A tryptophan is the most distinctive residue of this site on alkylhydroperoxidase from a Rhodospirillaceae bacterium. It shares a helical surface with neighbouring leucines, a glutamate and a lysine. All structures and binding effects here were computed, and none has been checked by experiment.

Target sequence: MSKFSWIETVDRADAGPELLEAFGEVCRGDGSVHNMYQAFATRPDLLILADRFYRELLHNPRRSLEDWLQELVATHVAILCGCKYARDNHGTNFVLLLGDEKRGWAILEALEAGRMPESVDARIAAIITYTEKLTLHPAEMAEGDVAALRAVDLNDAQIFEVNQVAANFSYWARMLNGLGLTTLGEAIGTYEGET

Starting binder, an 87-residue minibinder: MTDEDYKALFALIRLFFKNGLFNERVQEIYQKFLKAYRDDDYEYDEEDKKDLKYLKEKFEKNKKKLSGDSSFSIVSSLASSLFSSHL

Backbone model:
Amino acid sequence: MSKFSWIETVDRADAGPELLEAFGEVCRGDGSVHNMYQAFATRPDLLILADRFYRELLHNPRRSLEDWLQELVATHVAILCGCKYARDNHGTNFVLLLGDEKRGWAILEALEAGRMPESVDARIAAIITYTEKLTLHPAEMAEGDVAALRAVDLNDAQIFEVNQVAANFSYWARMLNGLGLTTLGEAIGTYEGET
Amino acid sequence: MTDEDYKALFALIRLFFKNGLFNERVQEIYQKFLKAYRDDDYEYDEEDKKDLKYLKEKFEKNKKKLSGDSSFSIVSSLASSLFSSHL
Repeated sequence: MSKFSWIETVDRADAGPELLEAFGEVCRGDGSVHNMYQAFATRPDLLILADRFYRELLHNPRRSLEDWLQELVATHVAILCGCKYARDNHGTNFVLLLGDEKRGWAILEALEAGRMPESVDARIAAIITYTEKLTLHPAEMAEGDVAALRAVDLNDAQIFEVNQVAANFSYWARMLNGLGLTTLGEAIGTYEGET
Repeated sequence: MTDEDYKALFALIRLFFKNGLFNERVQEIYQKFLKAYRDDDYEYDEEDKKDLKYLKEKFEKNKKKLSGDSSFSIVSSLASSLFSSHL
């Protein structure tokens, strides 16, 4: 076992050609590789696909949701799943991108406590409600859940993206928690493209 | 430091973040000042001064790259005031 994973990881220096190439595509600007990516040691093909989907979902200019709102949804899923790795990274991104640090932390504190934040409008509250139900009770989703998002003026592209961010971070949270992946030795809140 | 000083500092750090300049040192600085701001602990010491000097030098070194960001003019003004007050 490695220091940050319940399964064996392969350090970049020891990676075979296919894994080394995949690490090169997903590494930070300084060449370092996120701990979670090192868990893909036996499946570099899956690493490339998972990273690409994440990048296209959150960072493609075609996105129809505000960047801080995507990070709020991601962070809320991480909180609901008890995923410290994802919560620490995306909670930092949320607060930073929101541009109102005290409000951002108050929102996160409320979500940690299982309460609806007081400093949000009806649009944000509806997204929080949808995200929580989808994350904890996916078998109970109904057409009315989508109608509630329309009632706060989300269009279909925005509704789809709320759904996809919530689902994608449920995937990451399950992977991280299920394999015991931690941020040991990593900078927290790193935005892609740093350096 | 004042409330406006913290807001200027966070605006500068956000500018770095959006432009690929958010490294480990900037992240550590952000977390420290965010905690101080959250706790209403606005004392300013020599370590804070070192951190502001680092941010100033990083800003000046990367000014050309940052000038392409739509918020550059506003953030540059806020940052200049912050640095002038404390450095």

The binder's first helix faced the target's L96, L97 and E101, while its second ran from the target's I188 loop past T92 to K102 and the tryptophan, W105. Each step mutated the template, meaning the best binder so far, and was compared with it.

## Step 1: R38->L

R38, on the binder's second helix, rested against the target's W105. Replacing it with leucine was predicted to boost binding. L38 touched both W105 and the target's K102, although the binder's Y42 lost its hydrogen bond to K102. Leucine probably suited the indole ring and the lysine's hydrocarbon stem, while removing a positive charge near that lysine. This became the template.

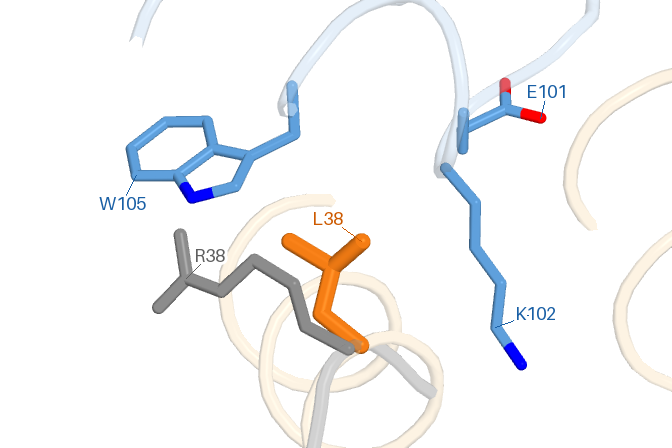
R38->L beside the target's E101, K102 and W105, with the old side chain gray, the new one orange and target residues blue. Throughout, dashed lines are the polar contacts of just the one model drawn; the description keeps to bonds found in a majority of the models.

## Step 2: D3->E, Q31->F, S73->A

The binder's Q31, on the second helix, hydrogen-bonded to the target's T92, while D3 and S73 had no lasting target contact. Together the mutations left predicted binding about the same. F31 leaned on T92, the other two stayed off the target, and the binder's K18 lost a salt bridge to the target's D67. The template stayed.

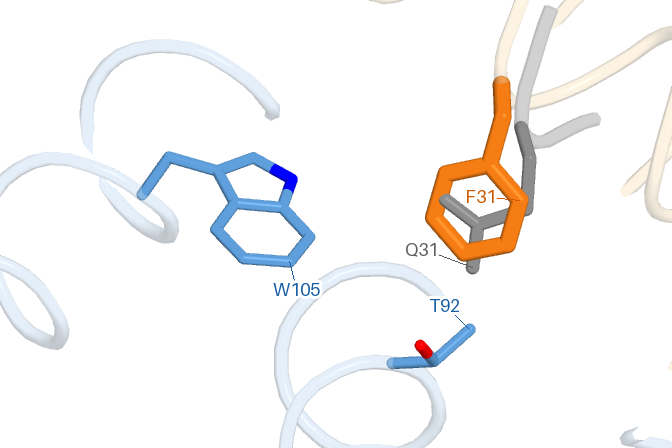
Q31->F with the target's T92 and W105.

## Step 3: Q31->F

Here the glutamine hydrogen-bonded to the target's T92 was replaced alone. Predicted binding again hardly moved, and the mutation was not kept. The ring lay against T92, suggesting that nonpolar contact could roughly substitute for the hydrogen bond.

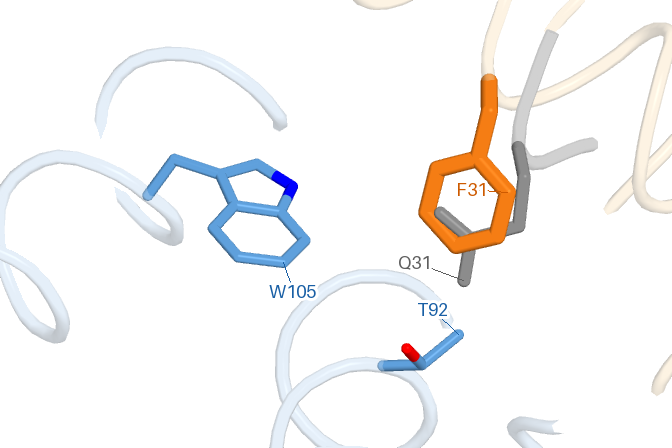
The single mutation Q31->F near the target's T92 and W105.

## Step 4: F10->M, F22->Y, Q31->Y

In the template, first-helix F10 touched the target's E101, loop residue F22 touched its L96, and Q31 bonded to its T92. The combination was predicted to diminish binding sharply and was dropped. Yet all three positions kept their partners, and Y22 added a backbone-to-backbone hydrogen bond with the target's E192. Some contacts elsewhere shifted, but nothing clearly explained so large a loss.

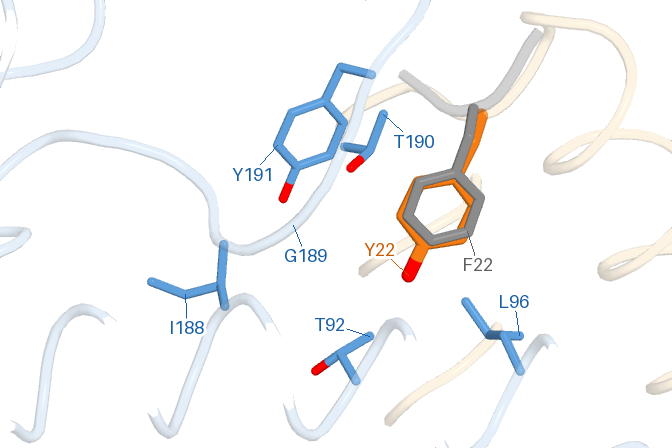
F22->Y among the target's T92, L96 and loop residues I188 to Y191.

## Step 5: F10->Y, F22->L, N23->A

The binder's F10 and F22 met the target's E101 and L96 respectively, and N23 only grazed its E194. A steep fall in binding was predicted, with no reliable bound arrangement, so the template stayed. Both this step and the previous one replaced F10 and F22, hinting that at least one of those phenylalanines mattered.

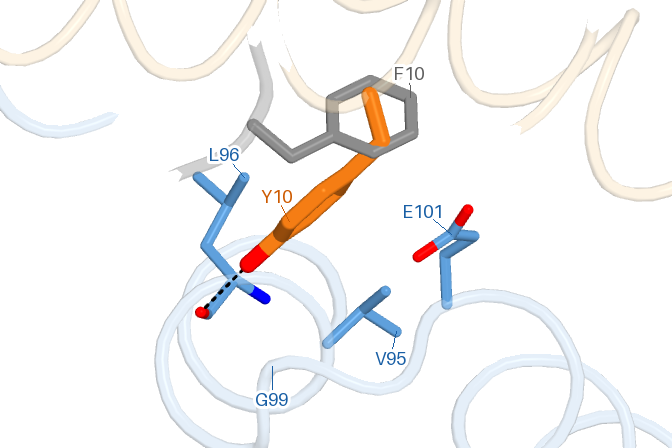
F10->Y near the target's V95, L96, G99 and E101.

## Step 6: F10->Q, E24->K, Q27->E, Y30->E

Besides F10, next to the target's E101, this changed three second-helix residues. E24 touched the target's A187 and paired with its R28, though close to its like-charged D30. Q27 hydrogen-bonded to the backbone of the target's I188. Y30 covered the target's T92, L96 and E101, hydrogen-bonding to E101 and the L96 backbone.

The set was predicted to diminish binding greatly and was discarded. The binder could not be placed with confidence. Removing aromatic surface and putting an acid beside the target's E101 were plausible causes, though no mutation was isolated.

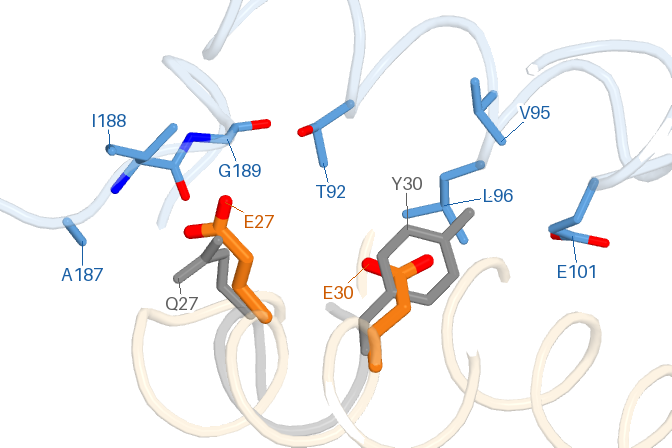
Y30->E and Q27->E laid onto the earlier design's pose, near the target's T92, L96, E101 and I188.

## Step 7: Y30->Q

The binder's Y30, spanning the target's T92, L96 and E101, now changed alone. This was enough to diminish predicted binding severely, leaving no dependable model of the complex. Glutamine can form hydrogen bonds but probably lacked the reach and broad nonpolar face of tyrosine. Y30 stayed.

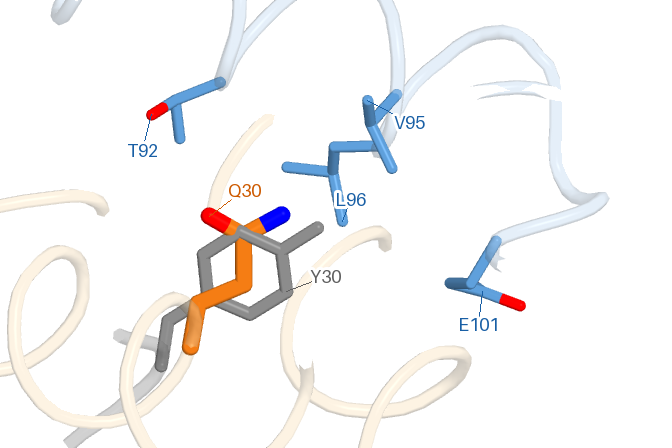
Y30->Q with the target's T92, V95, L96 and E101.

## Step 8: L38->Y

The binder's L38 sat against the target's K102 and W105. Tyrosine was predicted to diminish binding heavily, and no trustworthy pose emerged. Since flexible arginine and compact leucine had both fitted, a rigid ring may have been too bulky here. Leucine remained.

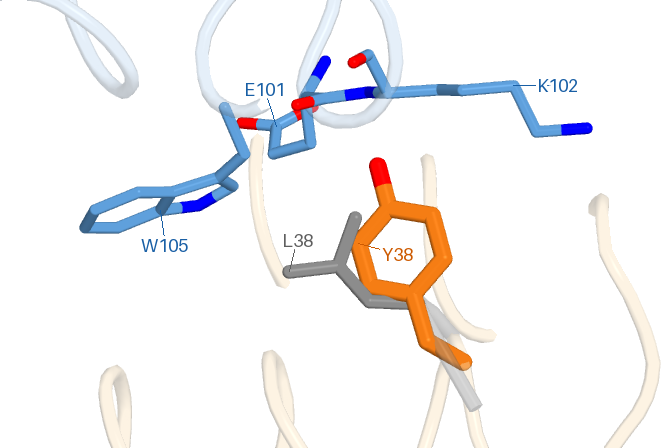
L38->Y beside the target's E101, K102 and W105.

## Step 9: F17->E, K18->N, Q27->W

On the binder's first helix, F17 contacted the target's N93, L96 and L97, while K18 touched its L97 and paired with its D67. The binder's Q27 bonded to the target's I188 backbone. Predicted binding dropped drastically, the placement became uncertain, and the variant was set aside. A charge against the leucines could have been costly, as could losing the salt bridge or crowding the loop with tryptophan.

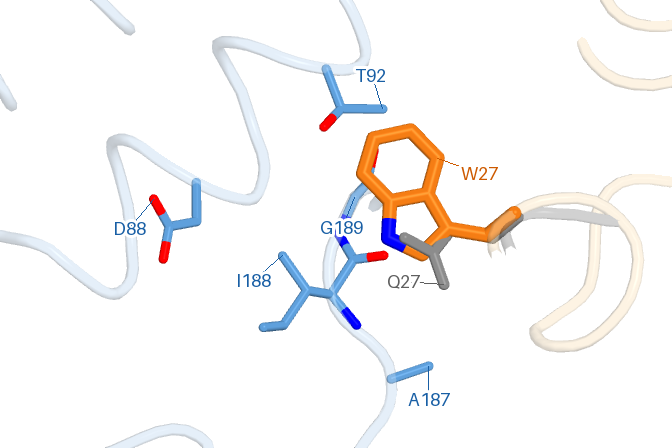
Q27->W laid onto the earlier design's pose, near the target's D88, T92 and A187 to G189.

## Step 10: L9->I, Q31->F, L34->V

The binder's L9 had no steady target contact, Q31 bonded to the target's T92, and second-helix L34 touched its V95 and E101. These mutations were predicted to boost binding, and all three entered the template.

F31 now reached the target's W105 as well as T92, V34 also met W105, and I9 stayed off the target. Because Q31->F alone had been neutral, the gain needed something from its companions. The smaller valine may have let the phenylalanine settle against the tryptophan, though L34->V was never tried alone.

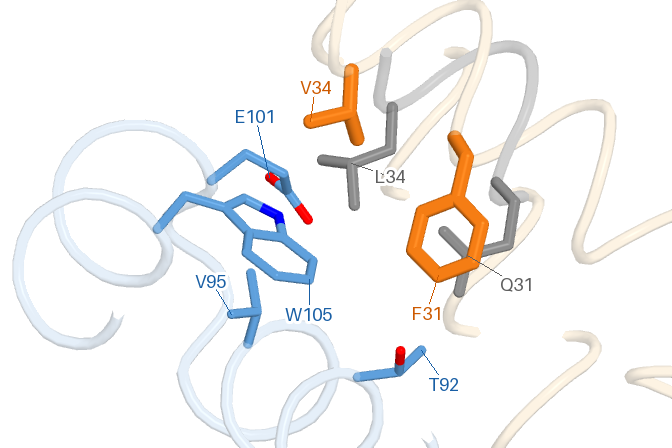
L34->V and Q31->F with the target's T92, V95, E101 and W105.

## Step 11: K61->I

K61, on the binder's third helix, made no sustained contact with the target. The mutation was predicted to diminish binding and was not kept. I61 made no contact either, but the binder's L38 lost touch with the target's W105. Any effect was presumably indirect, by a route the contacts did not reveal.

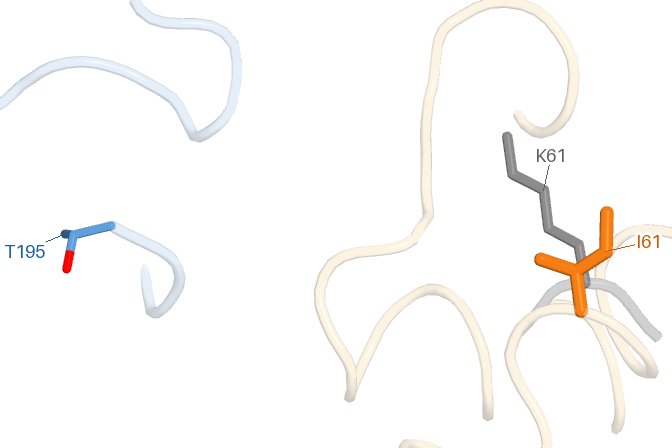
K61->I with the target's T195.

## Step 12: F17->H

The binder's F17 lay across the target's N93, L96 and L97. With histidine, predicted binding diminished, so phenylalanine stayed. H17 kept those neighbours, hydrogen-bonded to N93 and reached the target's Y191, while the binder's R14 lost its bond to the target's L96 backbone. The extra contacts apparently did not repay placing a smaller, more polar ring against leucines.

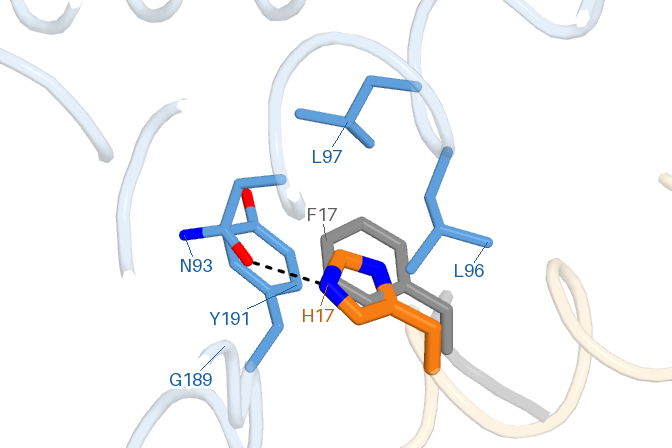
F17->H among the target's N93, L96, L97, G189 and Y191.

## Step 13: E24->K, D39->A, K58->F, I74->E

Of these binder residues, only E24 touched the target, at A187. D39 sat on the second helix, K58 on the third and I74 on the fourth. A boost in binding was predicted, and this became the template. None of the new side chains held a target contact, so the interface offered no explanation. Changes in the binder's own stability or charge distribution were possible, but no single mutation could be credited.

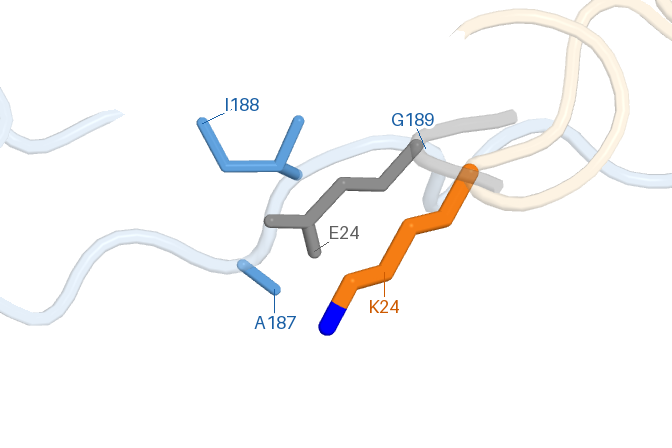
E24->K near the target's A187, I188 and G189.

## Step 14: K32->F

The binder's K32 lay on the second helix with no regular target partner. Predicted binding was essentially unchanged, and the template stayed. F32 found no partner either, so the added ring probably had nothing on the target to cover.

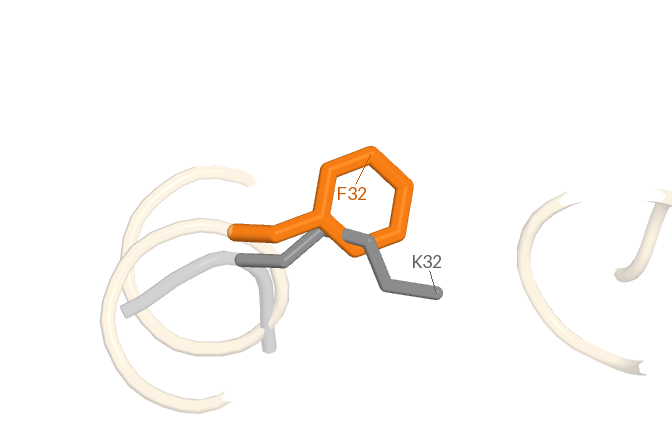
K32->F, with no target residue close enough to be drawn.

## Step 15: D45->T

D45 sat in a binder loop, clear of the target. Threonine made no appreciable difference to predicted binding and was not adopted. It too stayed away, suggesting that this charge mattered little to the interface.

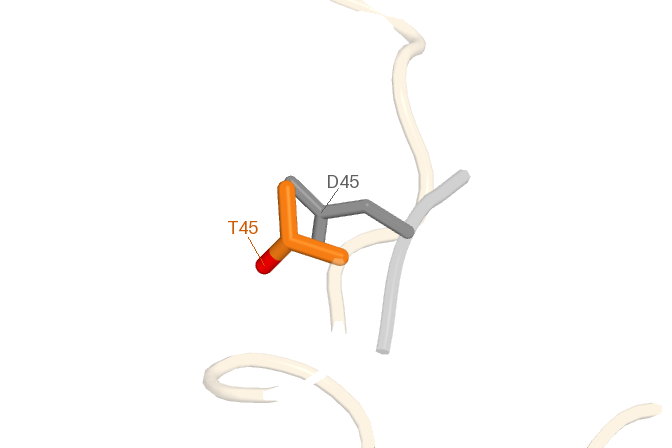
D45->T, with no target residue near enough to show.

## Step 16: F17->L, Y30->F, K61->M

The binder's F17 contacted the target's N93, L96 and L97. Y30 touched the target's L96 and hydrogen-bonded to its E101, while K61 had no partner. The trio was predicted to diminish binding markedly and was not kept.

L17 retained the leucines and reached the target's Y191 but lost N93. F30 touched the target's T92 and L96 but lost E101, and M61 made no contact. The missing tyrosine hydroxyl was a reasonable suspect, but single mutations at all three positions had already lowered predicted binding.

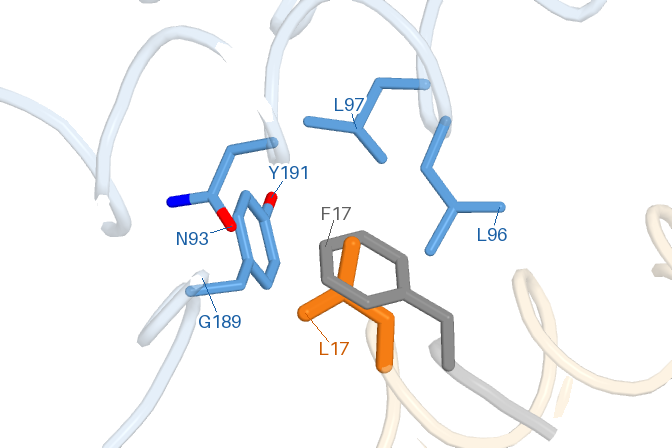
F17->L among the target's N93, L96, L97, G189 and Y191.

## What the predictions favor

The best design came from step 13 and carried L9->I, E24->K, Q31->F, L34->V, R38->L, D39->A, K58->F and I74->E. It was predicted to bind far better than the starting binder, with a confidently modelled interface.

Final sequence: MTDEDYKAIFALIRLFFKNGLFNKRVQEIYFKFVKAYLADDYEYDEEDKKDLKYLKEFFEKNKKKLSGDSSFSEVSSLASSLFSSHL

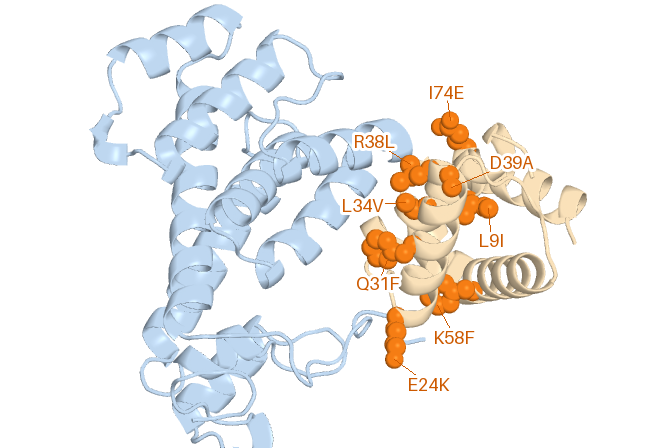
The whole final complex, with the target pale blue, the binder pale orange and side chains that differ from the start as orange spheres.

The predictions favored nonpolar cover for two target patches. Around L96 and L97, that meant the binder's F17, F22 and Y30, with R14 bonding to the target's L96 backbone. Around the target's W105, it meant F31, a small V34 and an aliphatic L38.

At the edges, the target's E101 was met by the binder's Y30 hydroxyl, F10 and Y37, its K102 by a salt bridge from D40, and its I188 by Q27. Of these, only Y30 was mutated alone.

The predictions argued against a more polar residue at binder position 17, giving up the tyrosine at 30, a bulky ring at 38, and replacing F10 and F22 together. Positions off the interface also deserved care, since isoleucine at 61 diminished predicted binding without touching the target.